# Side-chain swaps in a minibinder against a DUF4365 protein

The target was a bacterial DUF4365 domain-containing protein, possibly a single domain of a longer chain. Its site combined a helix with neighboring strands and loops, presenting hydrophobic side chains, exposed backbone and several charges.

Target sequence: MTFRPKYETFEDLSKETIAIKKFISSFGEPVDFAKLPIQYKMDFCLIDNKTIKTFVEVKCRTNEKIAFSTYIISMSKVVVARSYSDFGVNCILLVQWTDQMGWVDLSSKEWDAKIGGRKDRGDWQDIEPVVHIPISEFNTVGEA

Starting sequence of the 63-residue binder: DKEFEIAIKKAKKAKNFEELEKVVLELAQKILKKKNPLSKKDIEQFFELLELFRDYAKKELKQ

Predicted structure:
Amino acid sequence: MTFRPKYETFEDLSKETIAIKKFISSFGEPVDFAKLPIQYKMDFCLIDNKTIKTFVEVKCRTNEKIAFSTYIISMSKVVVARSYSDFGVNCILLVQWTDQMGWVDLSSKEWDAKIGGRKDRGDWQDIEPVVHIPISEFNTVGEA
Amino acid sequence: DKEFEIAIKKAKKAKNFEELEKVVLELAQKILKKKNPLSKKDIEQFFELLELFRDYAKKELKQ
């Protein structure tokens, strides 16, 4: 005798929604989440006791975590994430690899900037400043 | 912030892509090490710098 609203079930099955639910389930207390408007440039906010102090950018990868020594993120995303510090909001990057999940703080870490993007012959698409985050800096999320 | 205005001026005067890369990376590195929040103007100027950078990169490849 169970029915589920069609729209809620559909949203629950998205890769990013699945990832954020796994992340939250690893907490020792109830925490909710909500999808942010696209203009915020971050995927979700976390809601703890009716308070919002965290935004989360979610990335789902098709490789295992150790397939590469670093995770590459655009400097554009880092700048946006750090712009929220004025509002008392901390931003994290949550990555779902094929074999595990981890997160890292975007707001306060010191990293080295590099120029990244595709450098194929005759194709400079997505050439931009980036950060190479060592995979060792990710905090592993508990069991999936 | 003066650092962002200076970076844009240097970017507009860059003679080659390598000079522009240095300008972009130096500003990005300063942002990563900065303890104070970025102002709205700082963010806008950083994205202006990225636009200059992307435009130059496209010209280098005749895209």

All structures and outcomes were computed, so changes in binding were predictions and never laboratory measurements.

The binder's second and third helices and their connecting loop faced the target. Each variant was built on the best design so far, called the template, and replaced it only if favored by the calculation.

## Q29E, F47K and F53E

Binder Gln29 hydrogen-bonded to the backbone of target Trp111 and Ala113. On the binder's third helix, Phe47 lay against target Ser76 and Val80, while Phe53 covered target Ile115, Ile127, Glu128 and Pro129.

The calculation strongly disfavored making all three charged. No reliable pose emerged. Charges on largely nonpolar surfaces were a plausible cause, though no single swap could be blamed.

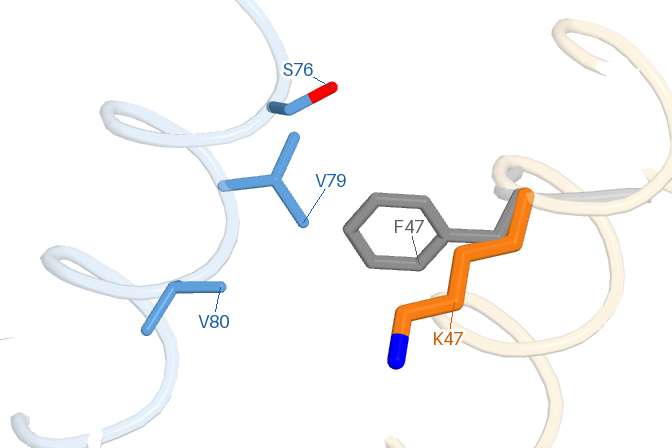
F47K beside target Ser76, Val79 and Val80, with the old side chain gray, the new one orange and target residues blue. Throughout, dashed lines are the polar contacts of just the one model drawn; the text counts only contacts that most of the models share.

## A28L, F47V and F53M

Binder Ala28, next to target Met75, became leucine. Binder Phe47, on the target helix, and Phe53, over target Ile115 and Ile127, gave up their rings.

This variant was strongly disfavored and could not be placed with confidence. All the new residues were nonpolar, which suggested that size and shape mattered as well as hydrophobicity.

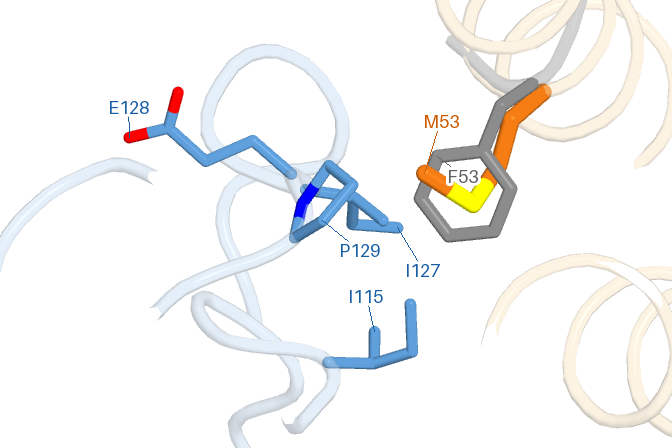
F53M with target Ile115, Ile127, Glu128 and Pro129.

## P37Q and L50N

Pro37 in the binder's loop touched target Asp86, and binder Leu50 rested on target Pro129.

The pair was disfavored by the calculation. Gln37 and Asn50 kept those partners, and Asn50 added a hydrogen bond to target Ser76. That bond may not have repaid the loss of leucine's nonpolar surface or proline's rigidity.

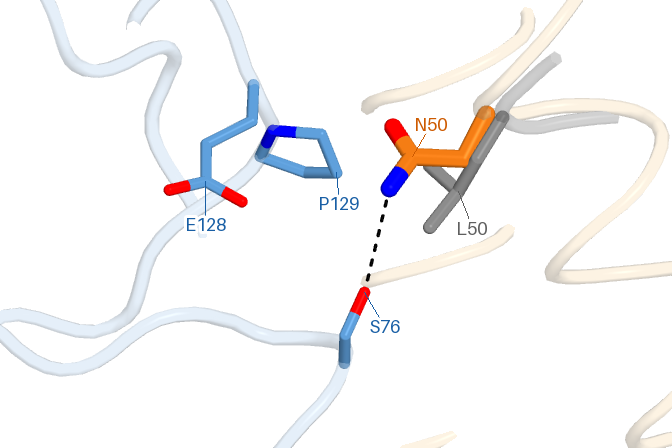
L50N near target Ser76, Glu128 and Pro129.

## L25Y, Q29M and L61R

Binder Leu25 lay along target Ala113, Lys114 and Ile115, beside the backbone hydrogen bonds made by binder Gln29. Near the binder's end, Leu61 met target Trp124.

The calculation heavily disfavored the set and gave no dependable pose. Tyrosine may have been too bulky against the strand, but the other swaps could have contributed.

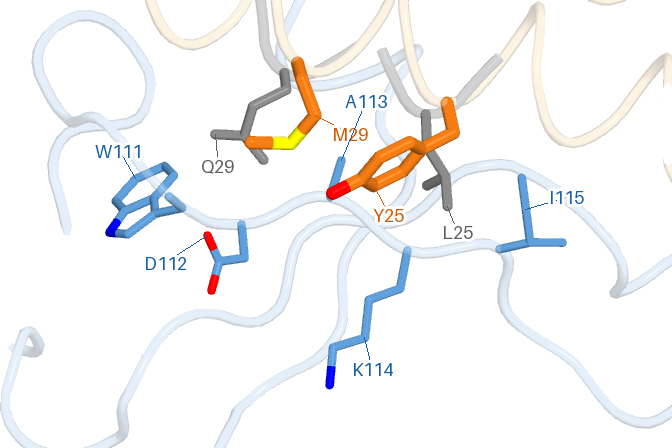
L25Y and Q29M along target Trp111 through Ile115.

## F53N and L61A

These swaps shrank binder Phe53, which covered the patch around target Ile115 and Ile127, and binder Leu61, which touched target Trp124.

The result was strongly disfavored, with the binder's placement left uncertain. A small polar asparagine was probably poor cover for the isoleucines, although its effect was not isolated.

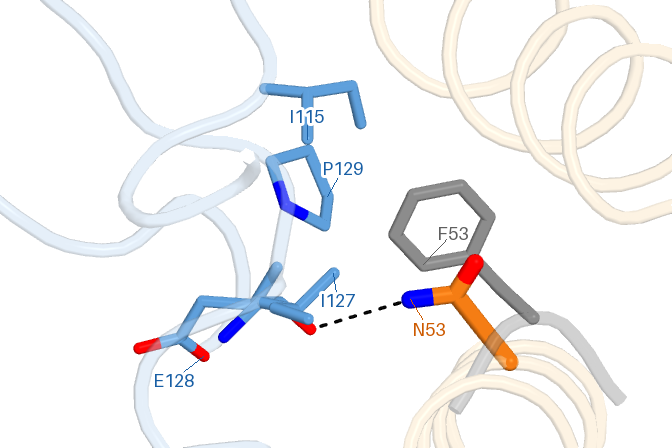
F53N facing target Ile115, Ile127, Glu128 and Pro129.

## F17Y and L61A

Binder Phe17, in contact with target Ile127, gained a hydroxyl, and binder Leu61 was again shortened beside target Trp124.

The calculation was indifferent, so the template stayed. Tyr17 shifted to target Trp124, which Ala61 also reached. Since alanine was tolerated here, F53N became the likelier cause of the preceding loss.

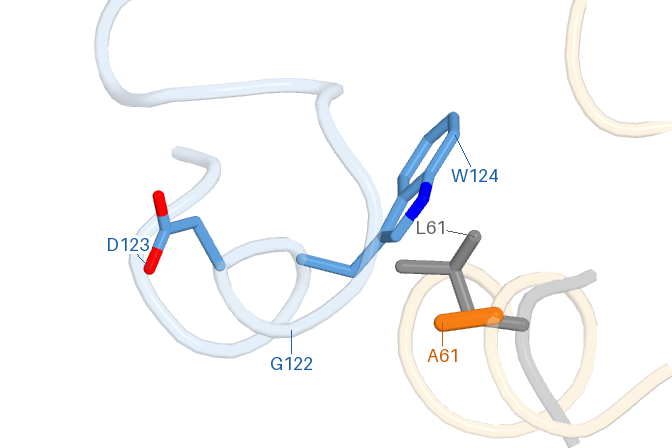
L61A beside target Gly122, Asp123 and Trp124.

## K33R and F46M

Binder Lys33 only grazed target Glu110, whereas binder Phe46 sat against target Met75 and Val79.

These swaps were strongly disfavored. Arg33 formed a salt bridge with target Asp112, and Met46 kept the old partners while adding target Ser76. However, binder Gln29 lost its bond to target Trp111, and binder Leu32 parted from Asp112. Those losses or the missing ring may have mattered, but the contacts did not clearly explain so large a drop.

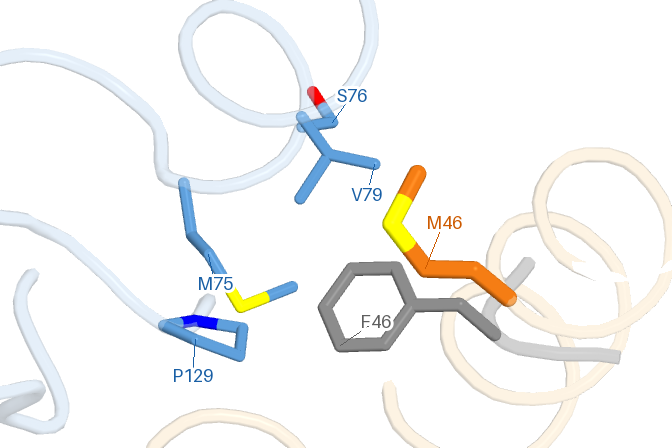
F46M among target Met75, Ser76, Val79 and Pro129.

## L32E, I43L and R54Q

Binder Leu32 nestled among target Met75, Asp112, Ala113 and Val131, with its backbone hydrogen-bonded to target Arg82. Binder Ile43 touched target Val79 and Ser83, while binder Arg54 had no consistent partner.

The calculation disfavored this variant. Glu32 stayed against Met75 and Val131 and bonded to the backbone of target Trp111, which binder Gln29 released. Leu43 added target Val80, and Gln54 reached target Trp124. The cost of burying a carboxylate plausibly outweighed these additions.

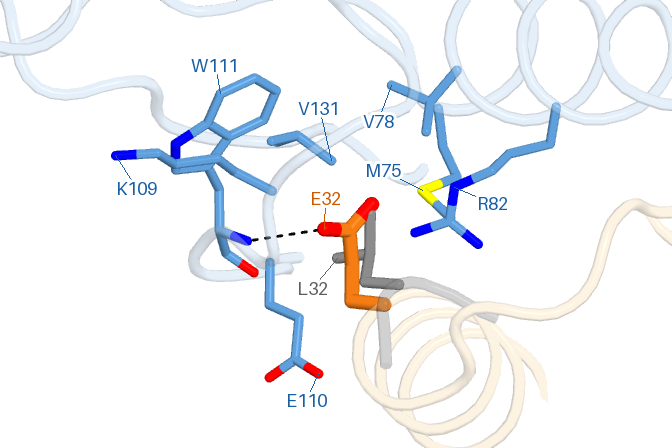
L32E with target Met75, Val78, Arg82, Trp111 and Val131.

## F17N and L61R

Binder Phe17 and Leu61 made nonpolar contacts with target Ile127 and Trp124, respectively.

Their replacement was disfavored. Neither Asn17 nor Arg61 held a lasting contact, consistent with this edge of the site preferring nonpolar or aromatic partners.

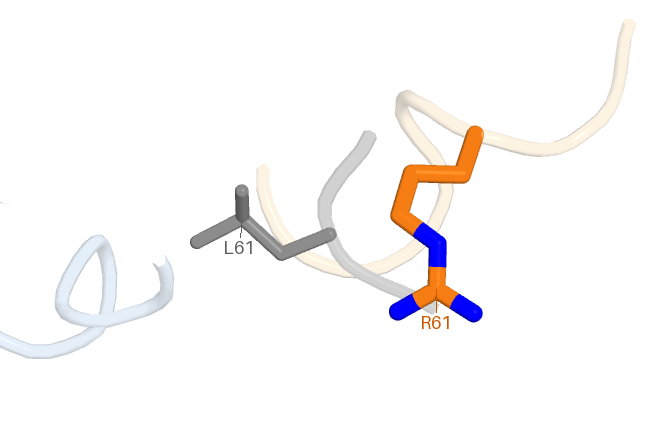
L61R, with the old binder laid onto the new pose and no target residue near enough to draw.

## K40Q and F46Y

Binder Lys40 had no regular target partner, and the ring of binder Phe46 met target Met75 and Val79.

The calculation favored this variant, and both swaps entered the template. Gln40 likewise found no partner, while Tyr46 kept Val79 and showed no new hydrogen bond to the target. The contacts did not explain the gain or assign it to either swap.

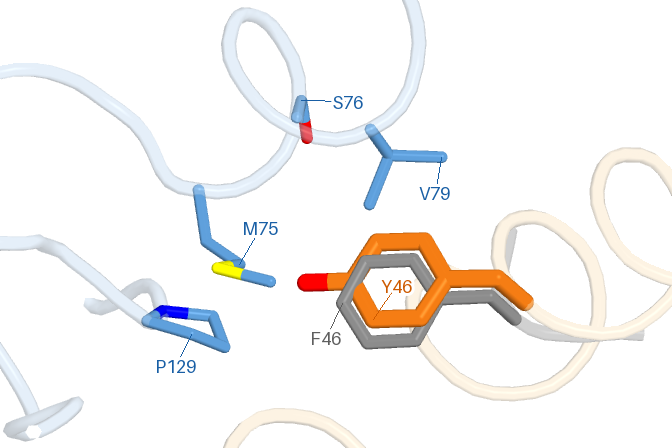
F46Y near target Met75, Ser76, Val79 and Pro129.

## L32Y, F53M and L61V

In the new template, binder Leu32 contacted target Met75, Trp111, Ala113 and Val131. Binder Phe53 covered target Ile115 and Ile127, and binder Leu61 touched target Gly122, Trp124 and Ile127.

The combination was strongly disfavored, and no trustworthy pose was found. Tyrosine may have overfilled the pocket that held leucine, though it was not tested alone.

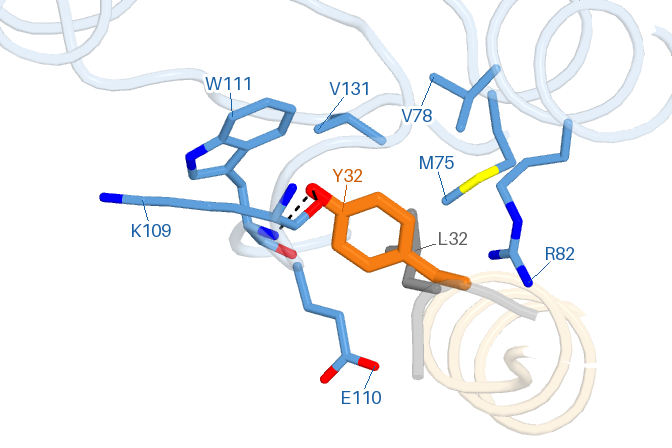
L32Y with target Met75, Val78, Arg82, Trp111 and Val131.

## L25Q, A28V and I43F

Binder Leu25 lined target Ala113 through Ile115, binder Ala28 touched target Met75, and binder Ile43 met target Val79 and Ser83.

The calculation disfavored the trio. Gln25 traded its packing for a hydrogen bond to the Ala113 backbone. Val28 added target Ala113 and Pro129, and Phe43 moved from Val79 to target Val80. Lost nonpolar cover on the strand was one possible cause, and displacement by the larger side chains another.

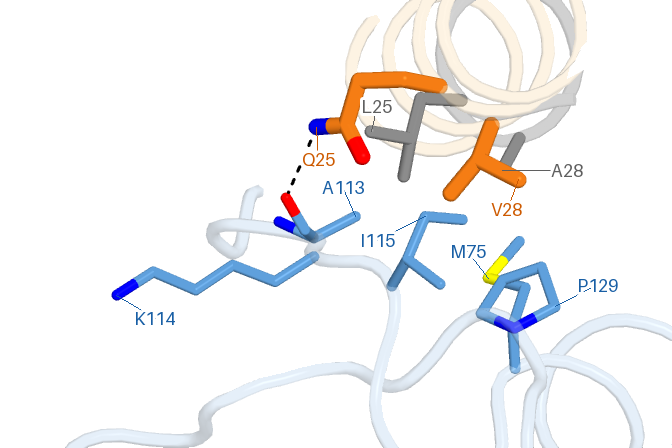
L25Q and A28V against target Met75, Ala113, Lys114, Ile115 and Pro129.

## F17Y and L38V

Binder Phe17 rested on target Ile127, while Leu38 in the binder's loop brushed target Val79, Arg82 and Asp86.

This pairing was disfavored by the calculation. Tyr17 turned to target Lys119, Val38 met target Arg82 and Ser83, and binder Leu61 lost Ile127. Reduced cover of Ile127 may have outweighed the hydrogen bonds gained elsewhere.

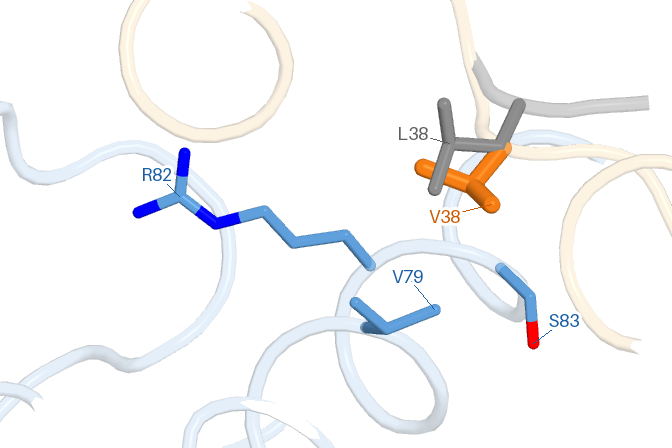
L38V beside target Val79, Arg82 and Ser83.

## L25A and K62R

Binder Leu25 spanned target Ala113, Lys114 and Ile115, whereas binder Lys62 made no persistent contact.

The calculation strongly disfavored the variant. Ala25 scarcely reached Ile115, and Arg62 remained unengaged. The loss therefore most likely came from position 25, where every replacement tried had belonged to a disfavored variant.

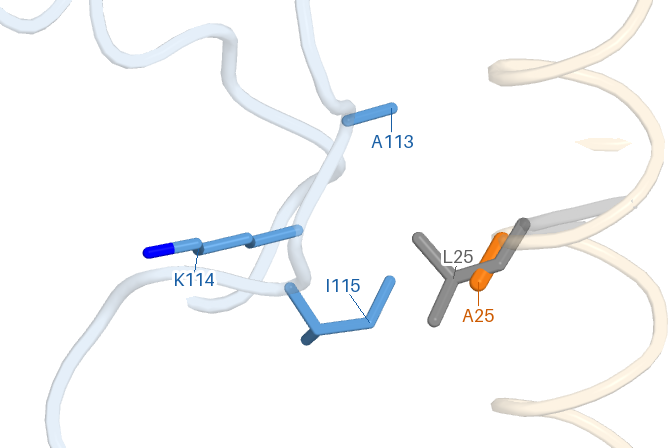
L25A opposite target Ala113, Lys114 and Ile115.

## F17Y, I43M and K58R

Binder Phe17 touched target Ile127, binder Ile43 sat on target Val79 and Ser83, and binder Lys58 leaned on target Trp124.

This set was favored by the calculation and became the template. Tyr17 kept Ile127 and hydrogen-bonded to target Arg118. Met43 spanned target Val79, Val80 and Ser83, while Arg58 only skimmed target Trp124 and Gln125. Binder Leu38 also gained a backbone-to-backbone hydrogen bond with target Arg82.

Flexible methionine may have fitted the target helix well, but no swap earned sole credit. F17Y had now appeared in neutral, disfavored and favored variants, with different partners each time.

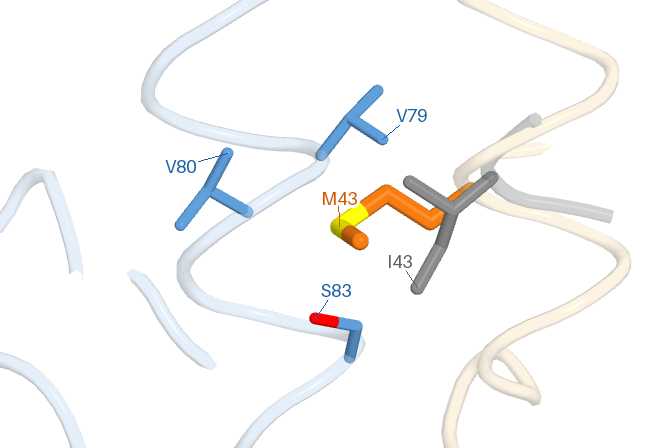
I43M against target Val79, Val80 and Ser83.

## Q29K, L38V and F53M

Binder Gln29 hydrogen-bonded to target Trp111, Asp112 and Ala113. Binder Leu38 contacted target Val79, Arg82 and Ser83, and binder Phe53 covered target Ile115 and Ile127.

The variant was neither favored nor disfavored, and was not kept. Lys29 lay against Ala113 without the hydrogen bonds, Val38 preserved the backbone bond to Arg82, and Met53 retained Ile127. The thinner contacts did not explain this tolerance, but neither Gln29 nor a ring at 53 appeared essential in this template.

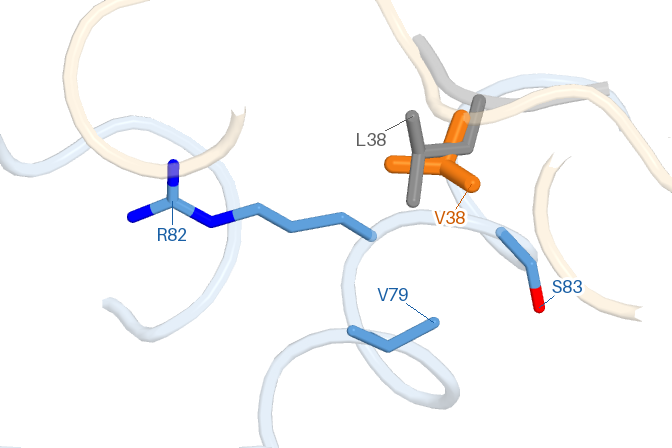
L38V near target Val79, Arg82 and Ser83.

## K34M and R54K

Binder Lys34 had no stable partner. Binder Arg54 by now formed a salt bridge with target Glu128 and a hydrogen bond to the backbone of target Ile127.

The calculation showed no clear preference, leaving the template unchanged. Met34 stayed unengaged, while Lys54 moved to target Trp124 and the backbone of target Gln125, perhaps exchanging one set of contacts for a comparable one.

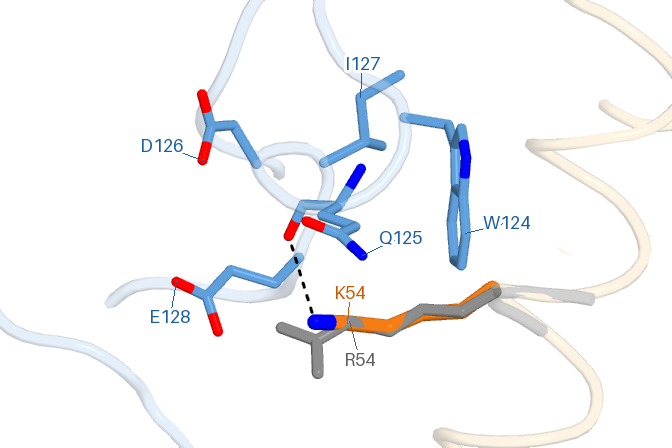
R54K alongside target Trp124 through Glu128.

## The final design: F17Y, K40Q, I43M, F46Y and K58R

The best design carried these five swaps and was strongly favored over the start, with a confidently predicted interface.

Final sequence: DKEFEIAIKKAKKAKNYEELEKVVLELAQKILKKKNPLSQKDMEQYFELLELFRDYARKELKQ

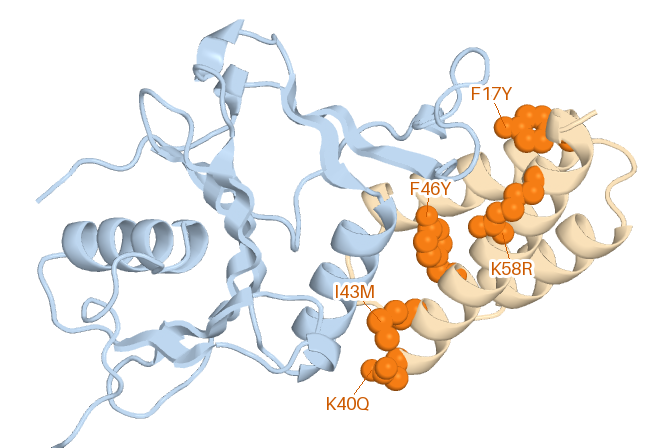
The whole final complex, with the target pale blue, the binder pale orange and side chains that differ from the start as orange spheres.

## What the predictions favored at this site

The predictions favored a fitted hydrophobic center. On the binder's second helix, that meant leucine at 25 along target Ala113 to Ile115, and leucine at 32 between target Met75 and Val131. On the third, it meant methionine at 43 and aromatic rings at 46 and 47 against the target helix around Val79 and Val80. Position 53 suited a sizable nonpolar residue over target Ile127, with methionine tolerated in only one combination.

Polar contacts surrounded this center: binder Tyr17 with target Arg118, binder Gln29 with exposed target backbone, the binder's loop backbone with target Arg82, and binder Arg54 with target Glu128. Lysine at binder positions 29 or 54 and alanine at 61 were each accepted in one setting.

Because swaps always came in groups, the features to avoid remained inferences. The predictions argued against small, polar or bulky replacements at binder position 25, charge or extra bulk at 32, loss of the rings at 17, 46 or 47, and polar residues at 53. A new hydrogen bond or salt bridge did not rescue variants that also disturbed the hydrophobic center.